# Designing a nanobody against a phage HAD-like protein

How can a binder hold a surface where charged and oily groups sit side by side? The target, a HAD-like superfamily protein from an unclassified Caudoviricetes virus, presents an acidic helix beside hydrophobic side chains, a strand edge and a lysine-bearing loop. Covering such a site displaces water, so its polar groups need new partners.

The target sequence, possibly one domain of the protein: MIIKFEDLTTVQKTQQVSVYYHKVYCGKFKKGVVPTKEMVEDLIIDNGFYGGEVRAYFDYYVELGVI

The starting nanobody: DVQLVESGGGLVQAGGSLRVSCAASGRTSDNLRMGWFRQAPGKEREFVAAINLRYDITYYADSVKGRFTISRDSAKNTVYLQMNSLKPEDTAVYYCAAKDYRRPGPYSSPNAYTYWGQGTQVTVSS

Modelled complex:
Amino acid sequence: MIIKFEDLTTVQKTQQVSVYYHKVYCGKFKKGVVPTKEMVEDLIIDNGFYGGEVRAYFDYYVELGVI
Amino acid sequence: DVQLVESGGGLVQAGGSLRVSCAASGRTSDNLRMGWFRQAPGKEREFVAAINLRYDITYYADSVKGRFTISRDSAKNTVYLQMNSLKPEDTAVYYCAAKDYRRPGPYSSPNAYTYWGQGTQVTVSS
Repeated sequence: MIIKFEDLTTVQKTQQVSVYYHKVYCGKFKKGVVPTKEMVEDLIIDNGFYGGEVRAYFDYYVELGVI
Repeated sequence: DVQLVESGGGLVQAGGSLRVSCAASGRTSDNLRMGWFRQAPGKEREFVAAINLRYDITYYADSVKGRFTISRDSAKNTVYLQMNSLKPEDTAVYYCAAKDYRRPGPYSSPNAYTYWGQGTQVTVSS
């Protein structure tokens, strides 16, 4: 399931969170890790996206590890 | 400054396994991104695998997914590449590399990495 990062709930955050930015896979946190905005941004930047744009328009989608 | 030393290379038969290691020393931290690259004679350096030491997140080239595993030993500042189901086309010099998480460029680009080891030869015979 792909949802905006800001819409995560406690139940969803107990799953394995995958990060997608502009439909590009950016990484997957270990099960039980509740990612912060900074942690998500770090993965997006690690995948070659420009950091200034990322911070200015923080509207990210994460994939829950259930499916 | 970060110094990287690879070890564990050698000769192995096709279908076999080998583990290479990268020992990091100097100004190391969990903010490093560490990667394995390889270069066969007459070819460009190719991305193999990377690990984000801060979050223990791993990445793999499609050609090695399911066969290679990157891991770390936080107690020894050592990163490993476990290579299973080896093929003759995996023959190359394997390089360990490191970059700070704030350095521009993706984990799969050699140009994004600041620190490099001297390499270890892996040879897979048929």

Residues are numbered sequentially along each chain, not by an antibody scheme, and all mutations are in the binder. Every structure and effect here is a computed prediction, untested at the bench. Each variant is made from and compared with the baseline, the best design so far.

## The binder's loops across the site

What happens when I57N in CDR2 is paired with Y107R in CDR3?

Predicted affinity decreases. Binder Ile57 lies against target Gly27, Lys28, Phe29 and Leu43, while binder Tyr107 rests on Asn47 and makes a backbone hydrogen bond with Asp46. The variant has no reliable pose. Polar asparagine may suit the oily patch poorly, but either mutation could be responsible.

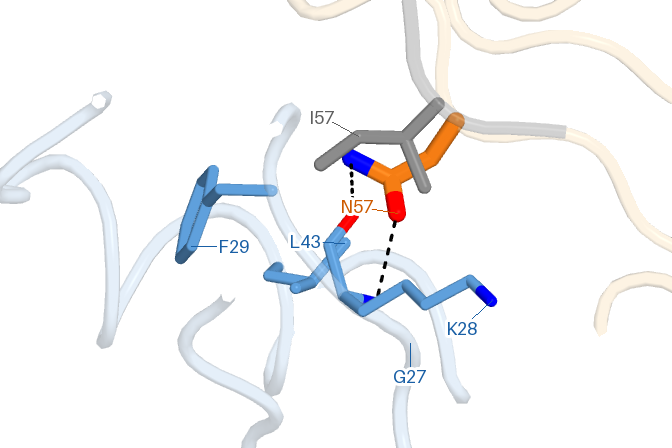
I57N beside target Gly27, Lys28, Phe29 and Leu43, with the old side chain gray, the new one orange and target residues blue. Each close-up shows one of several predicted models, with close polar atoms joined by dashes; some don't hold up in repeat predictions, and the text doesn't count them.

How does Y55R in CDR2 fare?

It is predicted to impair binding, and the pose becomes uncertain. Binder Tyr55 covers target Phe29, Met39, Asp42 and Leu43 and hydrogen-bonds to Asp42. Arginine could complement the acid, but probably cannot replace the ring against the hydrophobic residues.

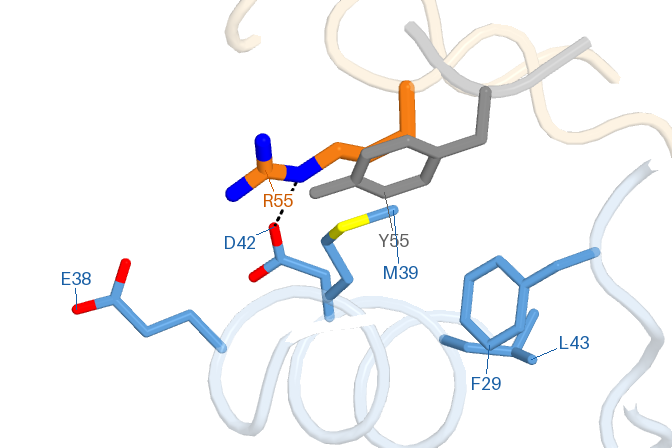
Y55R near target Phe29, Glu38, Met39, Asp42 and Leu43.

## Along the acidic helix and the strand edge

What follows from N52M in CDR2 with Y101R in CDR3?

Predicted affinity increases, and the pair becomes the baseline. Binder Met52 trades asparagine's hydrogen bond to target Asp46 for packing on Leu43 and Asp46. Tyr101 only grazed the helix, whereas Arg101 forms a salt bridge with Asp42. Binder Lys99 also pairs with Asp46, though Pro106 loses its packing. Both added hydrophobic contact and charge pairing may contribute.

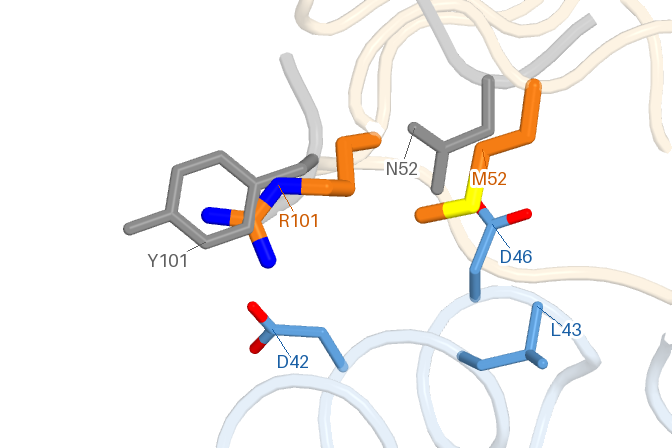
N52M and Y101R with target Asp42, Leu43 and Asp46.

What about Y59I in CDR2 with Y107D in CDR3?

Predicted affinity falls sharply, with no dependable pose. Binder Tyr59 lies along target Tyr25, Cys26 and Gly27 and hydrogen-bonds to the Cys26 backbone, which isoleucine's side chain cannot do. Tyr107, packed on Tyr25 in this baseline, becomes an acid near an already acidic surface. Either could be costly.

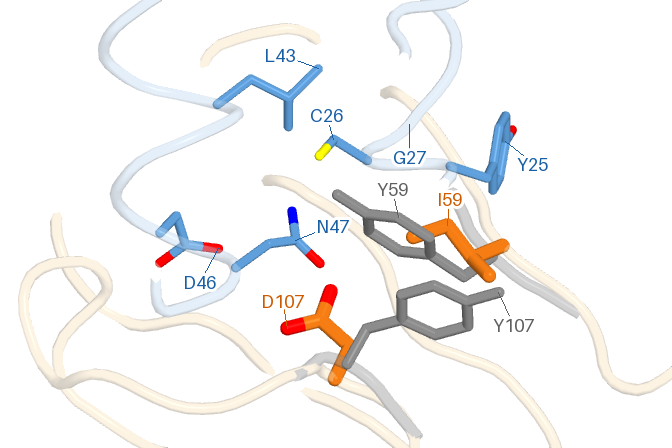
Y59I and Y107D laid onto the earlier design's pose, near target Tyr25, Cys26, Gly27, Asp46 and Asn47.

How do R54H in CDR2 and G105S in CDR3 affect the design?

They are predicted to impair binding severely. Binder Arg54 only brushes target Asp42, while Gly105 shares a backbone hydrogen bond with Asp46. The variant cannot be placed with confidence. Serine may restrict a backbone shape that glycine allows, and histidine gives up most of a positive charge.

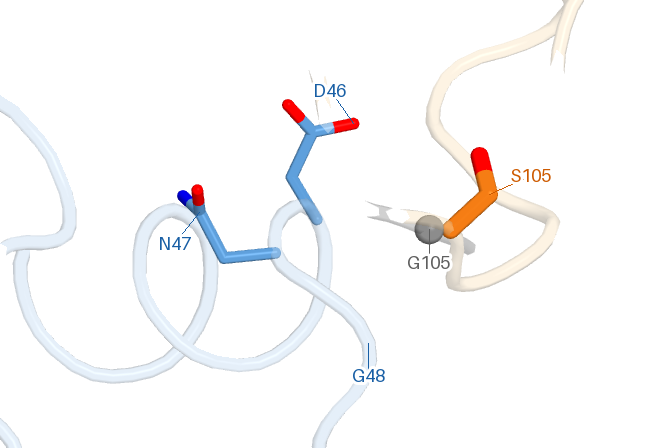
G105S beside target Asp46, Asn47 and Gly48.

What is the effect of R33M in CDR1 with Y59G?

Predicted affinity drops steeply, and no clear pose emerges. Methionine cannot make binder Arg33's salt bridge with target Asp46 or its hydrogen bond to that residue's backbone. Glycine removes the ring lying along the strand. Their separate costs are unknown.

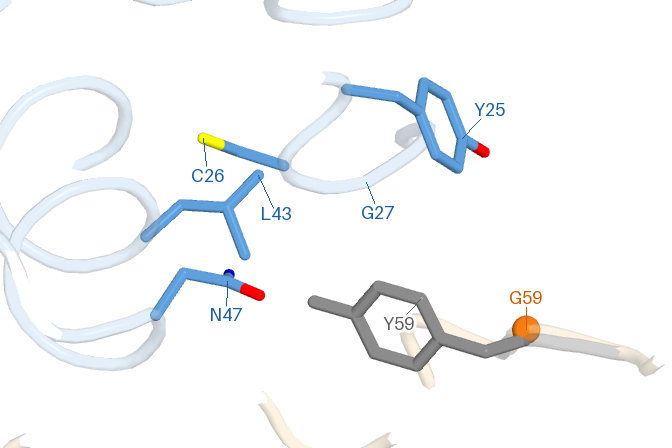
Y59G laid onto the earlier design's pose, near target Tyr25, Cys26 and Gly27.

What does D56Y in CDR2 do alongside G105R?

The pair is predicted to impair binding. Binder Asp56 forms a salt bridge with target Lys30, which Tyr56 hardly reaches. Arg105 loses glycine's backbone bond to Asp46 and merely skims Ile45 through Gly48. Binder Pro104 gains contact with target Tyr50, apparently too little to compensate.

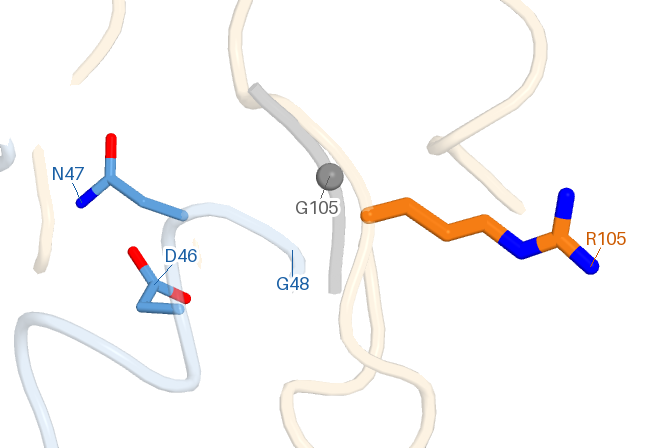
G105R beside target Asp46, Asn47 and Gly48.

## CDR2 beside the target's loop and helix

Does I57V, the removal of one carbon, matter?

Predicted affinity increases greatly, and Val57 is carried forward. It touches the same target residues as isoleucine: Gly27, Lys28, Phe29 and Leu43. Elsewhere, binder Tyr107 gains a backbone hydrogen bond to target Asn47. The smaller side chain may let the binder seat better, though the contacts hardly explain so large an effect.

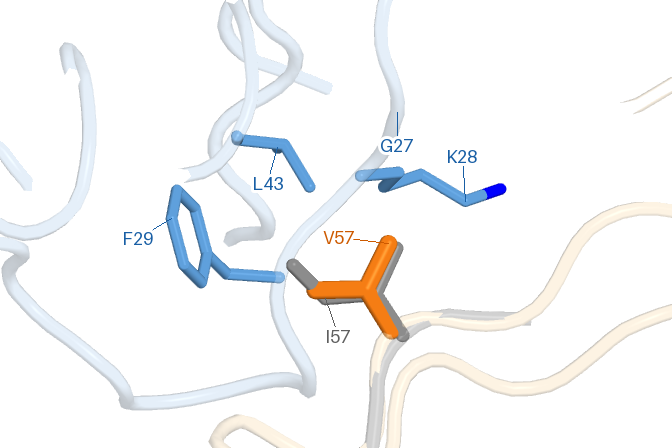
I57V against target Gly27, Lys28, Phe29 and Leu43.

And D56E, the addition of one carbon?

Predicted affinity decreases. Binder Glu56 keeps aspartate's packing and salt bridge with target Lys30, but the bond from binder Tyr107 to Asn47 disappears. The longer side chain may shift the binder in this baseline, as nothing local explains the loss.

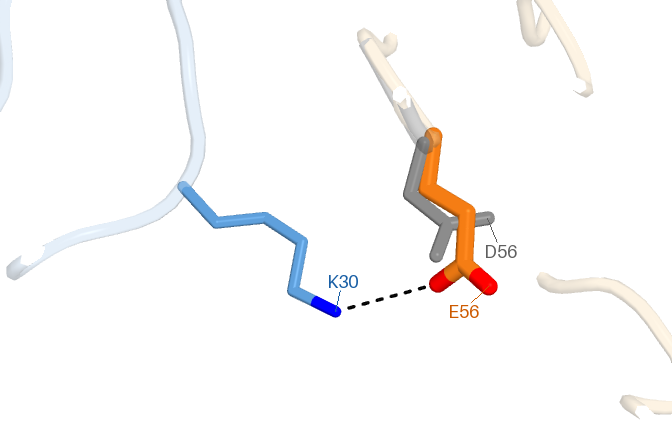
D56E beside target Lys30.

What comes of M52V with R102N in CDR3?

The pair is predicted to improve binding and becomes the baseline. Binder Val52 has only slight contact with target Asp46, on which methionine packed. Asn102 grazes Asp42 and Ile45, where arginine had no stable partner. Binder Arg33 loses its bond to the Asp46 backbone but gains a salt bridge with Asp42, and Arg101 gains one with Glu38. Smaller neighbors may give these arginines room.

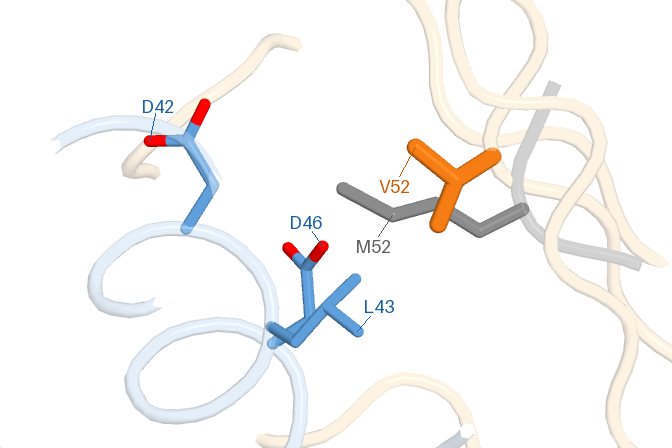
M52V near target Asp42, Leu43 and Asp46.

How does V57F combine with R101N?

Predicted affinity falls heavily, leaving the pose unresolved. Binder Val57 fits against target Phe29 and Leu43, where phenylalanine may be too bulky. Neutral asparagine also cannot keep Arg101's salt bridges with Glu38 and Asp42.

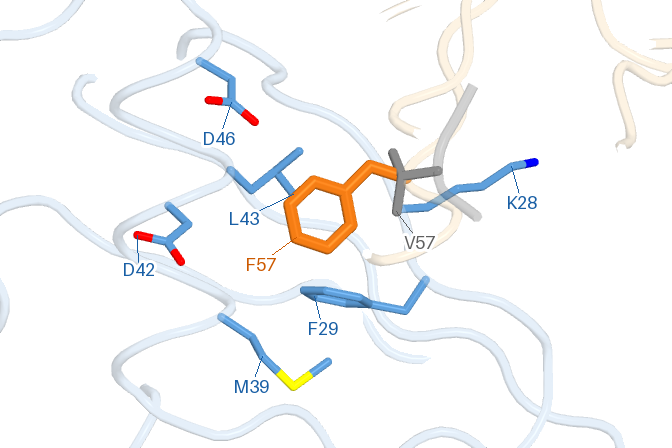
V57F among target Lys28, Phe29, Met39 and Leu43.

## The end of the helix and its surroundings

What happens with P106G and Y107M in CDR3?

Predicted affinity is essentially unchanged, so the baseline stays. Binder Pro106 packs on target Asn47 and Gly48, which glycine only brushes. Met107 shifts its packing from Asn47 to Asp46 but preserves the backbone hydrogen bond with Asp46, suggesting that this bond matters more than the ring.

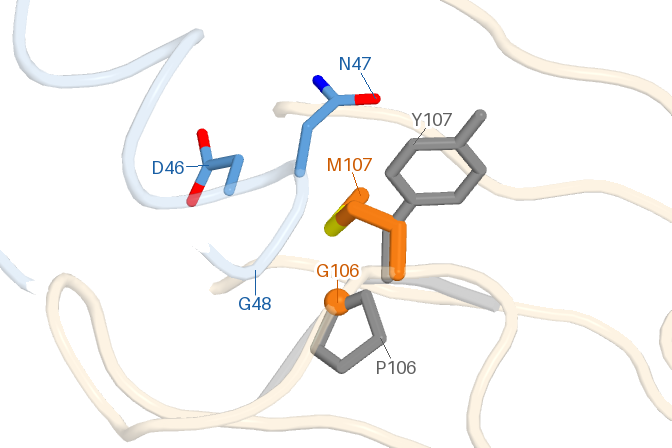
P106G and Y107M beside target Asp46, Asn47 and Gly48.

What do R33A and Y55A do together?

They are predicted to impair binding greatly, and no trustworthy pose remains. Alanine can supply neither binder Arg33's salt bridges with target Asp42 and Asp46 nor Tyr55's cover of Phe29 and Met39 and hydrogen bond to Asp42. Both losses plausibly count.

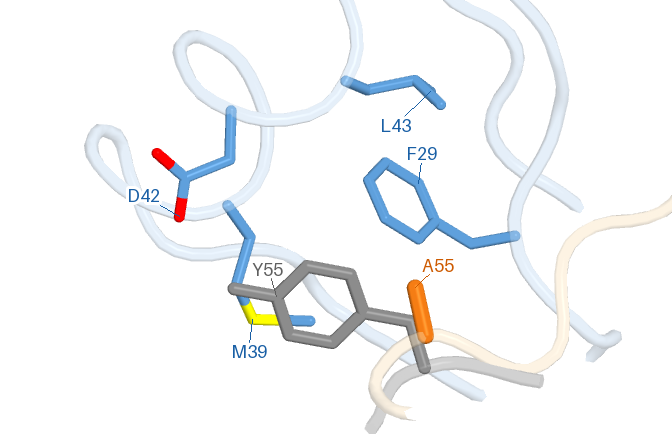
Y55A near target Phe29, Met39, Asp42 and Leu43.

How does P106T fare alone?

Predicted affinity decreases sharply. Binder Pro106 rests on target Asn47 and Gly48, whereas threonine makes only faint contact with Asn47. Glycine also lost that packing yet was tolerated alongside Y107M, so threonine's branched side chain may disturb the loop's shape.

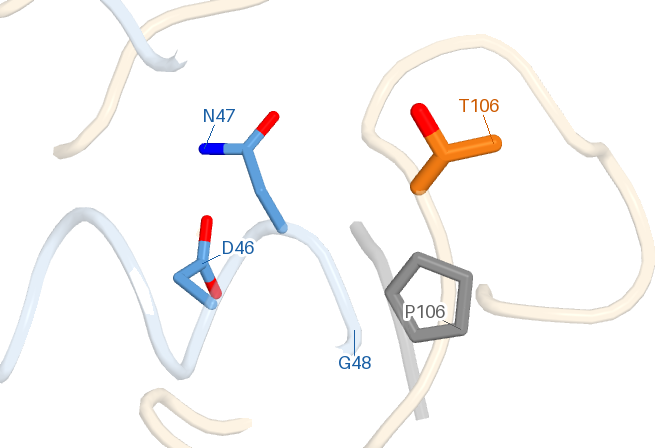
P106T beside target Asp46, Asn47 and Gly48.

What about D56Q with V57Q?

A large loss of affinity is predicted, with no convincing pose. Binder Gln56 lacks the charge to pair with target Lys30, and Gln57 puts a longer, polar group where valine meets Phe29 and Leu43. Either mismatch could contribute.

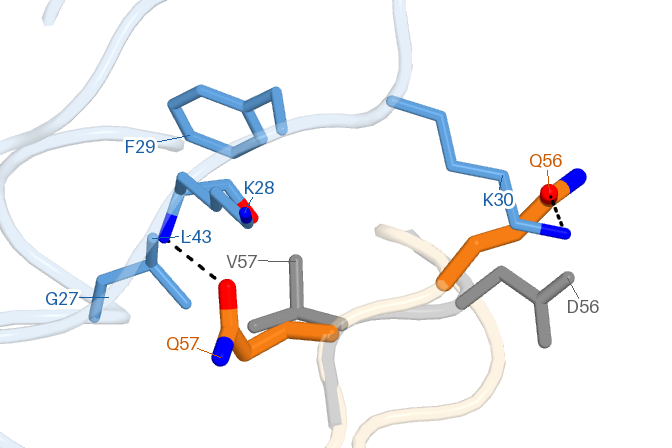
D56Q and V57Q near target Phe29, Lys30 and Leu43.

What does D56E do when paired with K99R in CDR3?

Predicted affinity increases, and both are carried forward. Binder Glu56 retains the salt bridge with target Lys30. Lys99 had only marginal contact with Asp46 in this baseline, but Arg99 forms a salt bridge with it and hydrogen-bonds to its backbone. Binder Asn102 also gains a hydrogen bond to Asp42. Arginine is the likelier contributor, since D56E alone lowered predicted affinity, albeit in an earlier baseline.

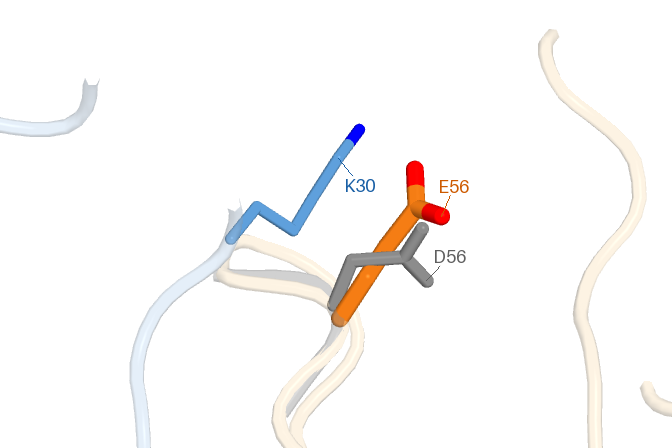
D56E with target Lys30.

What results from G105S with Y107F?

They are predicted to impair binding substantially. Like glycine, binder Ser105 only skims target Ile45, Asp46 and Gly48. Phe107 loses the backbone bond with Asp46 and the packing on Asn47, and binder Asn102 loses its bond to Asp42. A tyrosine hydroxyl plays no direct part in a backbone-to-backbone bond, so the loop has probably shifted.

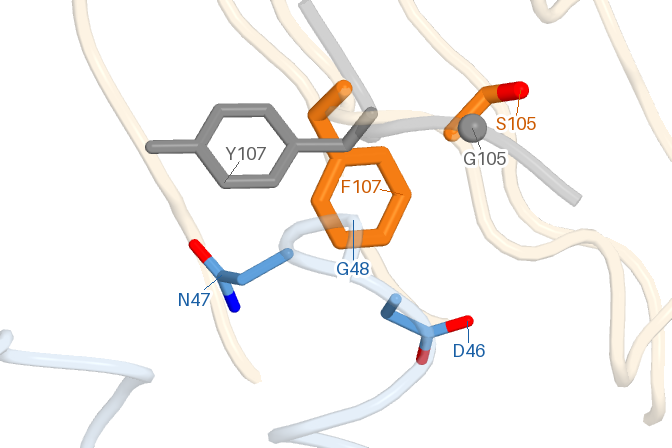
G105S and Y107F beside target Asp46, Asn47 and Gly48.

How do R99G and G105F affect the design?

Predicted affinity drops markedly, and the binder finds no settled pose. Glycine removes binder Arg99's hold on target Asp46, while phenylalanine adds bulk at position 105, near Gly48, where there may be little room.

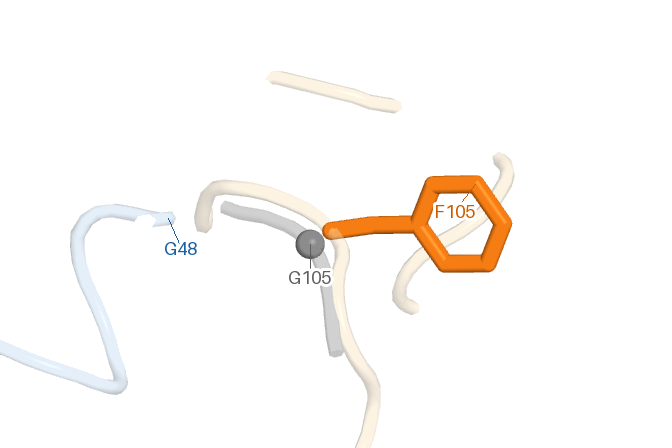
G105F near target Gly48.

## What this target wants from a binder

The best design carries N52V, D56E, I57V, K99R, Y101R and R102N. Its modelled interface is confident, and it is predicted to bind far better than the start.

Its sequence: DVQLVESGGGLVQAGGSLRVSCAASGRTSDNLRMGWFRQAPGKEREFVAAIVLRYEVTYYADSVKGRFTISRDSAKNTVYLQMNSLKPEDTAVYYCAARDRNRPGPYSSPNAYTYWGQGTQVTVSS

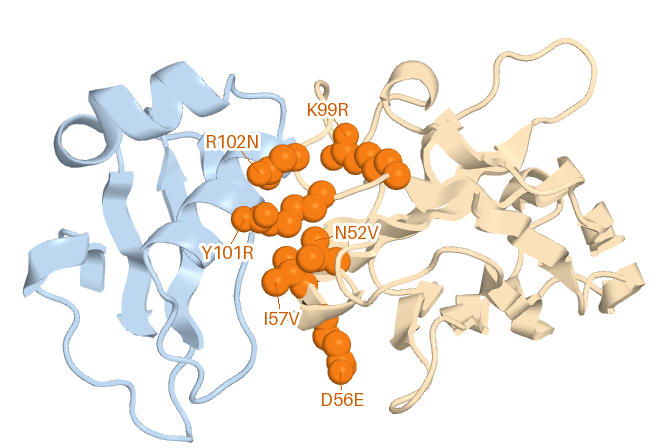
The final complex, with the target pale blue, the binder pale orange and side chains that differ from the start as orange spheres.

The predictions favor arginines at binder positions 33, 99 and 101 facing target Glu38, Asp42 and Asp46, with the smaller Val52 and Asn102 nearby. They favor tyrosine at 55 to cover Phe29 and Met39 while bonding to Asp42, and compact valine at 57 against Phe29 and Leu43. An acid at 56 pairs with Lys30, and Tyr59 bonds to the strand backbone. In CDR3, Gly105 and Pro106 appear to help present the backbone of residue 107 to Asp46.

The predictions argue against arginine at 55 and threonine at 106. With less certainty, because the mutations came in pairs, they also discourage polar or bulky residues at 57, any side chain at 105, replacing Tyr59, and removing the charges that meet the helix and Lys30.